Nanobody design against an HD/PDEase domain-containing protein from Alphaproteobacteria

Target sequence: MDNAVLIELRNYVHQIHRGQTRRGGEPYFDHLIEVEELCRQLLERNQFGLQGEDNRFDILATALLHDSIEDTATDYEDVLRVANRQVADWVGLLSEDKRKPKSIRRLEYLDVLGSACFVVQTIKLADIYSNVSGINFREENNWIIEFLEQSEQVLENLHSVKNLDLFAQSQEAITGVKSQLMT

Starting nanobody, numbered sequentially along the chain: QVQLQESGGGLVQAGSSLRLACAATGSTFNIRVMGWYRQAPGKQRGMVAIISTGGYIEYADSVKGRFTISRDNAKNTVYLQMNSLKPEDTATYYCHAHTSNLDPRNRTSADYWGQGTQVTVSS

Folding the sequences together gives this model.
């Protein structure tokens, strides 16, 4: 039952992100599937704890939908309709308001994420890992330095997830990219 | 509605220090970010320093290491300690407050500005 709805959600996010790409040119859908798979692996390794058991569908649905409000015409009511209220609330917490000046929305987002529950912080951790691991070097690498600094700032702000293996893996991924930039 | 009252500006010699304060009154419960912007004659208003409720801070590059922003959330007051002042710091300094309703069903925000306080740094 939950698997059938997840299949429908994968199709939904594939459609609403149609035409969007990662900076390396890959479909943005690949990132969403990667974040879902990371969260699935964390669930299987019991890294979400009891909250993972109680919220398995909502965690995976949120991973798929986490950029829908931020990056598409999808709004809160659309997420509520295709999933449920907890998923819509969690997607909302993971969404920046891009209408605001960058400095304002960045500080506000740090406050929101730092106060978010362990489950939301863990999904954001998977998001950071996918984004950093997906960095594709090009002739112009200036954006990567700023992106890594912002990613580190967010990562250090996820106070409840610092003992997860994925946290250390994310720090190592950032260090690896920085090392490559110095060559 | 939010009202902002700045204090602490003035005329000082280069190398001196000043401390600005800005108190917010009115409907202050949704103030998420406060800070200071400045505008010199003929220039656009630019960010100097901002601070969130959670204490996250951003500075303009031109003031890093010389200026320190702080915030008393209970008093809804933001402070700017300005050390090692230079003539190029001469400007009108405006307090800013950004309010947000973060409910995803009804995201609203507003920006409020003080009337400004003059800081003049002579050589």
């Amino acid at each position: 039952m939950d698997n059938a709805v997840l299949i429908e959600l994968r199709n939904y996010v594939h459609q609403i992100h149609r035409g969007q790409t990662r900076r390396g040119g890959e479909p943005y859908f690949d990132h969403l599937i990667e974040v879902e798979e990371l969260c699935r692996q964390l669930l299987e390794r019991n890294q979400f704890g009891l909250q993972g058991e109680d919220n398995r569908f909502d965690i995976l649905a949120t991973a798929l939908l986490h950029d829908s409000i931020e990056d598409t015409a999808t709004d809160y009511e659309d997420v509520l309709r295709v999933a449920n209220r907890q998923v819509a609330d969690w997607v909302g917490l993971l969404s920046e308001d891009k209408r605001k000046p960058k400095s304002i929305r960045r500080l506000e987002y740090l406050d929101v994420l730092g106060s978010a529950c362990f489950v939301v912080q863990t999904i954001k951790l998977a998001d950071i890992y996918s984004n950093v691991s997906g960095i594709n070097f090009r002739e112009e690498n200036n954006w990567i330095i700023e992106f890594l600094e912002q990613s580190e700032q967010v990562l250090e702000n996820l106070h409840s997830v610092k003992n997860l293996d994925l946290f250390a893996q994310s720090q190592e991924a950032i260090t690896g990219v920085k090392s490559q930039l110095m060559t | 509605q939010v009202q902002l009252q700045e204090s602490g500006g003035g005329l000082v010699q280069a190398g001196s220090s000043l401390r600005l304060a800005c108190a917010a009154t009115g409907s202050t419960f949704n103030i998420r970010v406060m800070g200071w912007y400045r505008q010199a004659p003929g220039k656009q208003r630019g960010m100097v320093a901002i601070i969130s409720t959670g204490g996250y801070i951003e500075y303009a590059d031109s003031v890093k290491g010389r200026f320190t922003i702080s915030r008393d959330n209970a008093k809804n007051t933001v402070y700017l300690q300005m050390n090692s002042l230079k003539p190029e710091d001469t400007a009108t300094y405006y307090c800013h407050a950004h309010t947000s309703n973060l409910d995803p069903r009804n995201r609203t925000s507003a920006d409020y500005w003080g009337q400004g306080t003059q800081v003049t740094v002579s050589s």

All complexes described here are models, and every binding outcome is a prediction drawn from them rather than a measurement.

Round 1. S52N/S100R is predicted to diminish binding sharply. In the starting design, which is the first template, CDR2 residue S52 lies against target L107 and hydrogen-bonds to D111, while CDR3 residue S100 hydrogen-bonds to target K100 and E108. The variant cannot be placed reliably on the target. Either larger side chain might disrupt these bonds, and their effects cannot be separated.

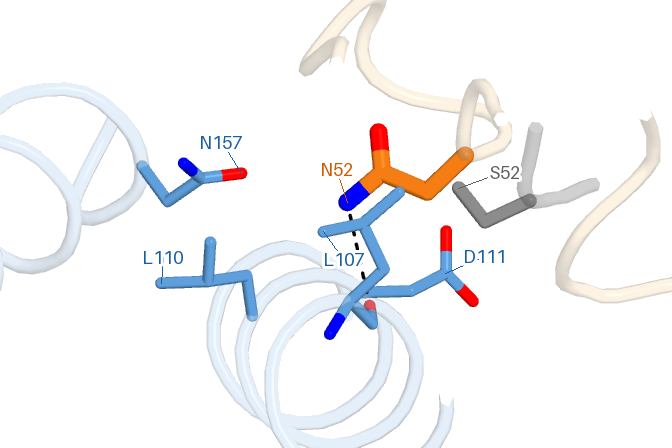
S52N near target L107, L110, D111 and N157, with the old side chain gray, the new one orange and target residues blue. Each close-up shows one of several predicted models, with close polar atoms joined by dashes; a bond that most other predictions lack is treated as absent in the text.

Round 2. R105E is predicted to be neutral. In CDR3, R105 rests on target Y76 but lies near the like-charged target R85. Glutamate keeps the Y76 contact and forms a salt bridge with R85. Meanwhile, binder P104 trades target G92 for D89, and binder R32 leaves target E108, changes that may offset the better charge pairing. The mutation is not kept.

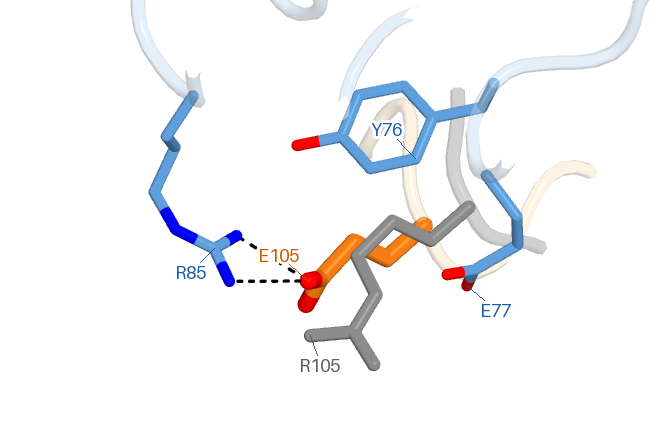
R105E with target Y76, E77 and R85.

Round 3. S100F scores about level with the template in the prediction. The serine's hydrogen bonds give way to a ring lying across target E108, D111 and V112, and the nanobody shifts. Binder R32 moves from target E108 to a salt bridge with D111 and a hydrogen bond with S115, while binder V33 and I50 lose target I104 and S103, respectively. Gains and losses appear to cancel, and the template stands.

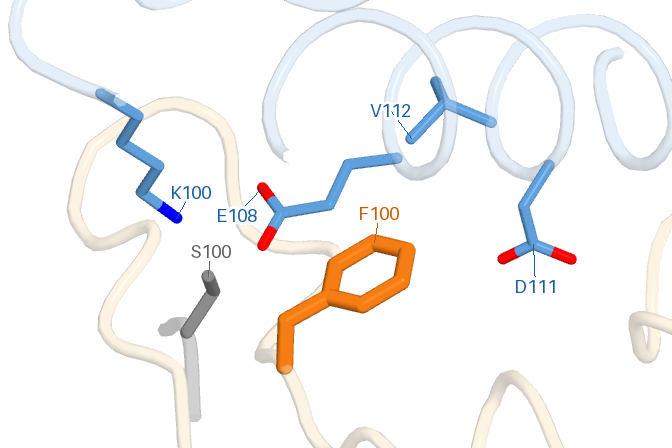
S100F with target K100, E108, D111 and V112.

Round 4. S52Q/Y56D is predicted to be strongly deleterious, and modeling finds no dependable binding position. Besides replacing S52, it removes a CDR2 tyrosine that covers target L110, D111 and N157 and hydrogen-bonds to N157. Glutamine may be too long for its site, or aspartate may be repelled by target D111.

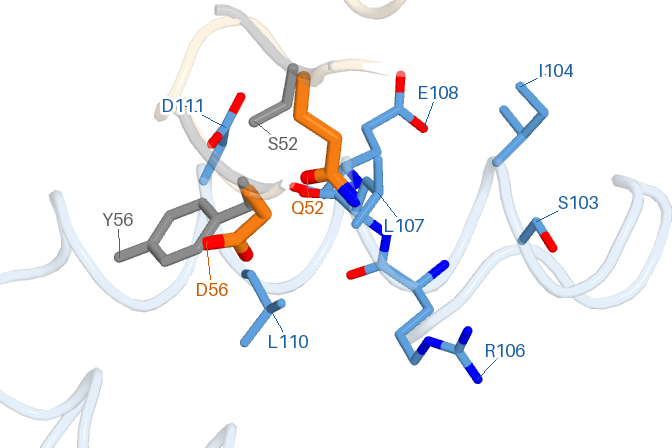
S52Q/Y56D laid onto the template's pose, with target residues including L107, L110 and D111.

Round 5. V33I is predicted to boost binding. This CDR1 valine sits against I104 and L107 on a target helix. Isoleucine keeps both contacts and also reaches target E108, so its extra carbon probably fills space beside the hydrophobic patch. The V33I design becomes the template.

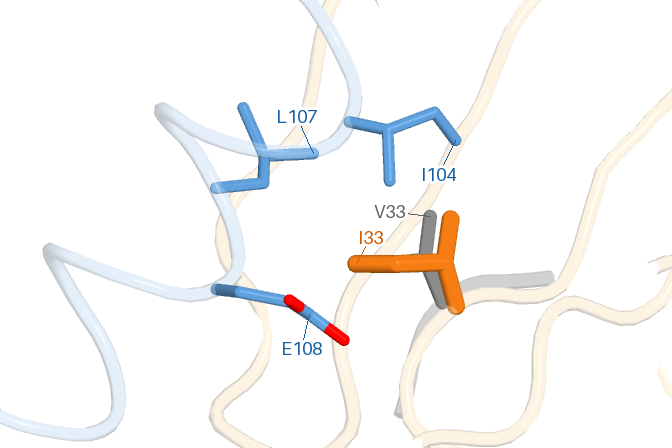
V33I with target I104, L107 and E108.

Round 6. R105F comes out far behind the new template in the prediction. The arginine's contact with target Y76 might seem to invite an aromatic ring, yet the variant has no well-defined placement. Possibly this site, flanked by target E77 and R85, prefers a flexible side chain with a polar tip.

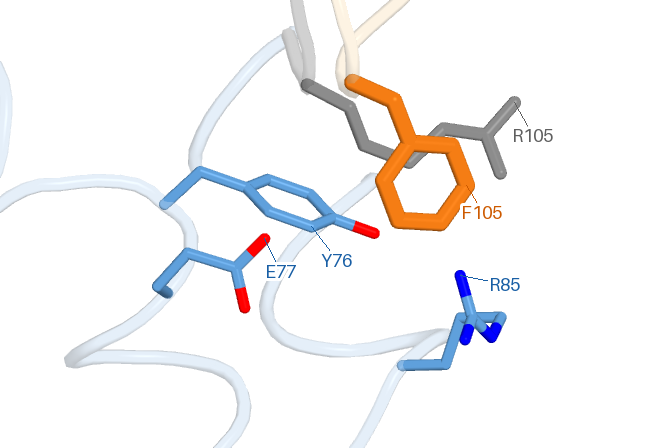
R105F laid onto the template's pose, with target Y76, E77 and R85.

Round 7. R105P is predicted to be deleterious. Proline removes the charge conflict with target R85, but gives up Y76 and makes no lasting contact of its own. Binder R32 and I33 also lose target E108. A short ring that constrains the backbone seems a poor substitute for a chain that reaches Y76.

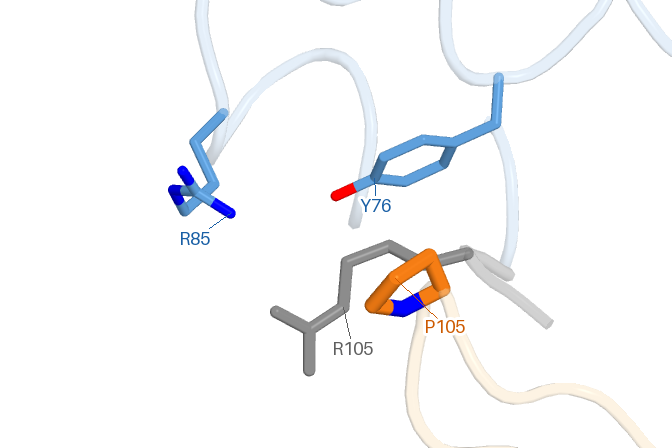
R105P with target Y76 and R85.

Round 8. R32K/G54S scores far below the template in the prediction. In CDR1, arginine's contact with target E108 dwindles to a lysine that only grazes E108 and D111. In CDR2, S54 retains the glycine's backbone hydrogen bond to target D111 and adds another through its side chain. These contacts do not readily explain so large a drop, and neither mutation is isolated.

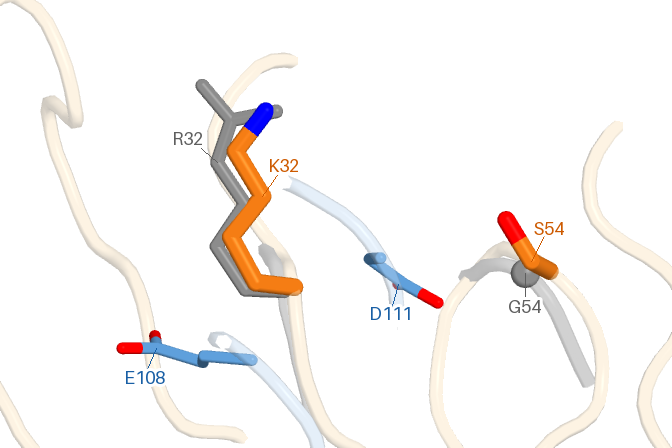
R32K/G54S with target E108 and D111.

Round 9. I50V/G54V is predicted to diminish binding greatly. CDR2 residue I50 spans target S103, I104 and L107, whereas valine reaches only L107. V54 loses the backbone bond to target D111, and binder S52 and T53 lose their bonds to it too. Binder R32 switches from target E108 to a salt bridge with D111, and binder L102 meets E108, but these apparently cannot make up for thinner packing and the lost bonds.

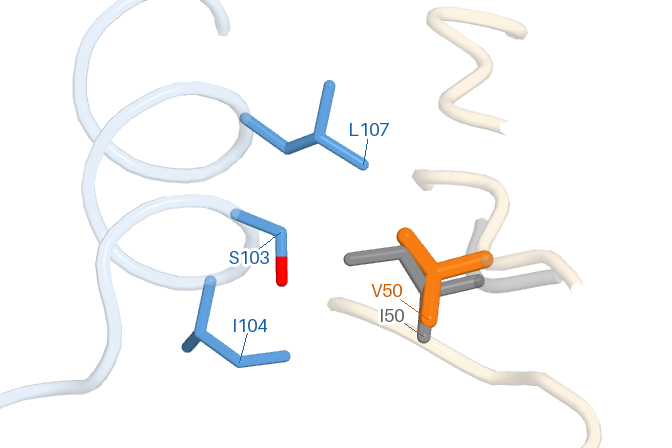
I50V with target S103, I104 and L107.

Round 10. With S52H/E58Y, the design falls far behind in the prediction. H52 still touches target L107 and hydrogen-bonds to D111, and Y58 in CDR2 meets target S103 as the glutamate did. However, binder T53 loses its backbone bond to D111, and binder R32 and I33 leave target E108. New contacts form from binder R32, H98 and P104 to target D111, E108 and L93, respectively. Added bulk at either position may unsettle the fit.

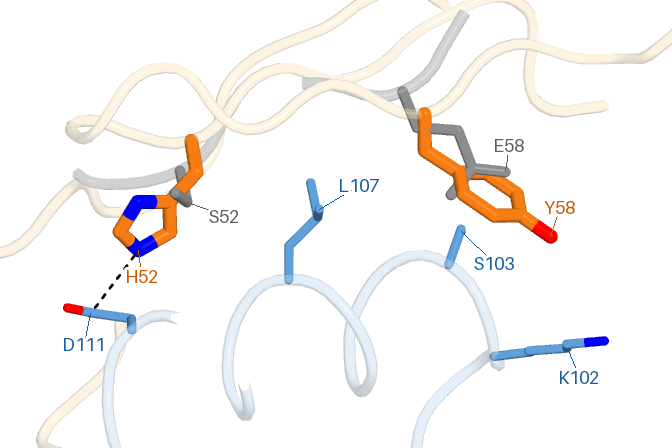
S52H/E58Y with target K102, S103, L107 and D111.

Round 11. R107I scores below the template in the prediction. This CDR3 arginine hydrogen-bonds to the backbone of target G92 and S95. Isoleucine has no side-chain donor and merely brushes target D97 and R99. Binder S100 also loses its bond to target K100, although binder L102 gains contact with E108. The arginine's reach and hydrogen bonding probably help anchor the loop.

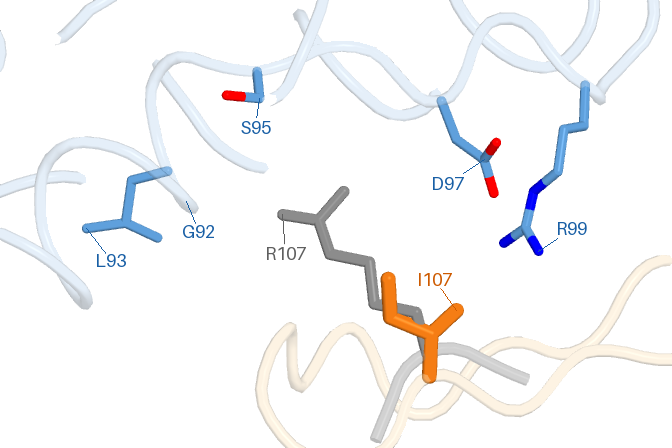
R107I with target G92, L93, S95, D97 and R99.

Round 12. R105L/S109Y is predicted to be highly deleterious, leaving the nanobody without a reliable position. Leucine replaces the arginine beside target Y76, and tyrosine replaces a CDR3 serine that only skims target K100. The result fits the poor showing of nonpolar residues at binder position 105, but the tyrosine could also be responsible.

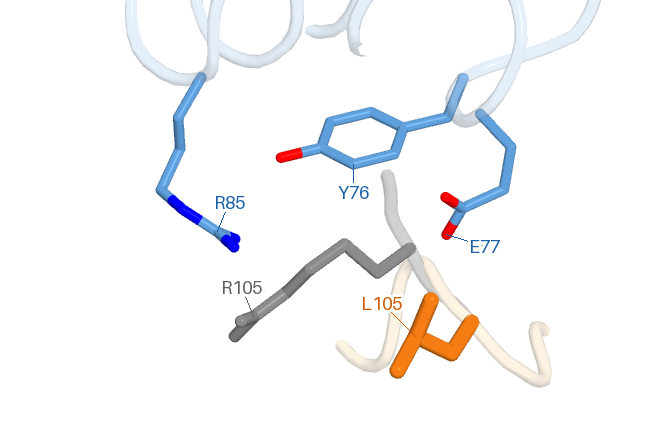
R105L laid onto the template's pose, with target Y76, E77 and R85.

Round 13. Y56H/R105E is predicted to be beneficial. The smaller H56 ring keeps contact with target L110 and D111 and the hydrogen bond to N157, though it no longer packs against N157. E105 stays on target Y76 and forms a salt bridge with R85, while lying near the like-charged E77. R105E alone was neutral in round 2, which hints at a role for histidine, but that template lacked V33I, so the credit stays with the pair. Both mutations enter the template.

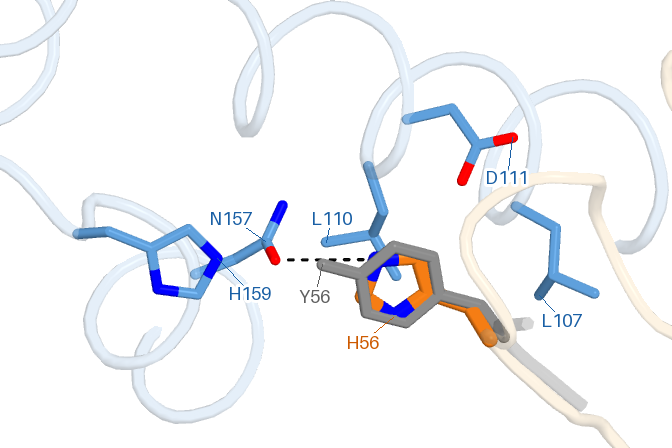
Y56H with target L107, L110, D111, N157 and H159.

Round 14. G54P comes out behind the updated template in the prediction. Proline touches target D111 but lacks the backbone NH with which glycine bonds to it. Binder S52 and T53 lose their D111 bonds as well. Binder R32 gains a salt bridge with D111 and binder P104 meets target G92 and L93, yet the broken CDR2 network seems to matter more.

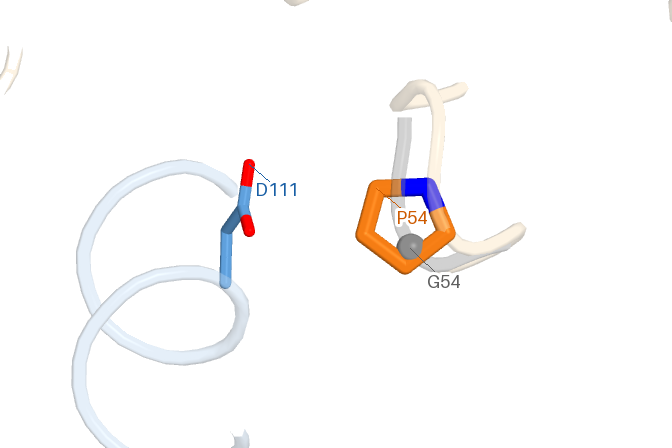
G54P with target D111.

Round 15. I33A/S52K is predicted to diminish binding severely, and no trustworthy complex emerges. Alanine removes most of the side chain that contacts target I104, L107 and E108. Lysine could in principle pair with target D111, but may be too long for the serine's site beside L107. Either change could account for the loss.

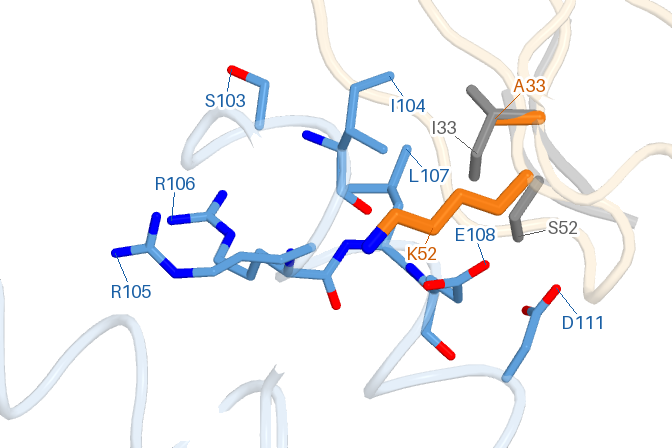
I33A/S52K laid onto the template's pose, with target residues including I104, L107, E108 and D111.

The best design is the round 13 template, V33I/Y56H/R105E. It scores far above the starting nanobody in the prediction, and its interface is modeled with confidence.

Final sequence: QVQLQESGGGLVQAGSSLRLACAATGSTFNIRIMGWYRQAPGKQRGMVAIISTGGHIEYADSVKGRFTISRDNAKNTVYLQMNSLKPEDTATYYCHAHTSNLDPENRTSADYWGQGTQVTVSS

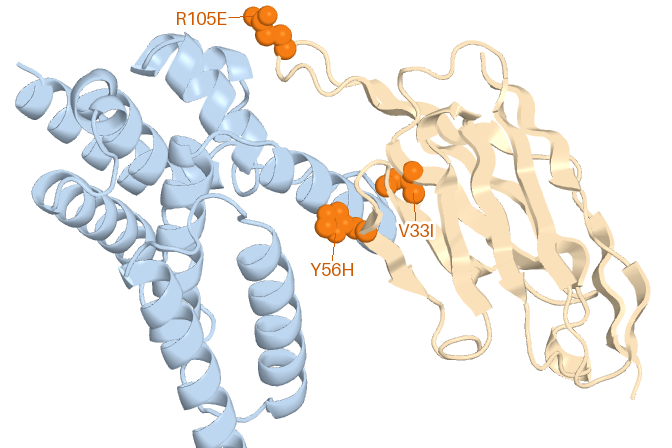
The final complex, with the target pale blue, the binder pale orange and side chains that differ from the start as orange spheres.

The predictions favor a binder that covers the target helix running through S103, I104, L107, E108, L110 and D111. Isoleucines at binder positions 33 and 50 suit its hydrophobic face, while S52 and the backbones of T53 and G54 hydrogen-bond to target D111. Every variant that replaces S52 or G54 falls behind, although only G54P is tested alone. Binder H56 supplies a ring against target L110 and a bond to N157, and binder E58 bonds to target S103.

In CDR3, the favored design uses polar H98 and S100 to engage target K100, and R107 to reach the backbone of target G92. Position 100 also tolerates phenylalanine, without a predicted gain. Position 105 does best with a flexible, charged side chain that lies on target Y76, with glutamate also pairing with target R85. The predictions argue against nonpolar residues at binder positions 105 and 107, against proline at 54, and, less certainly, against enlarging 52 or 54 or shrinking 33 or 50. A new salt bridge from binder R32 to target D111 never accompanies a predicted improvement, and appears to be no substitute for the CDR2 hydrogen bonds.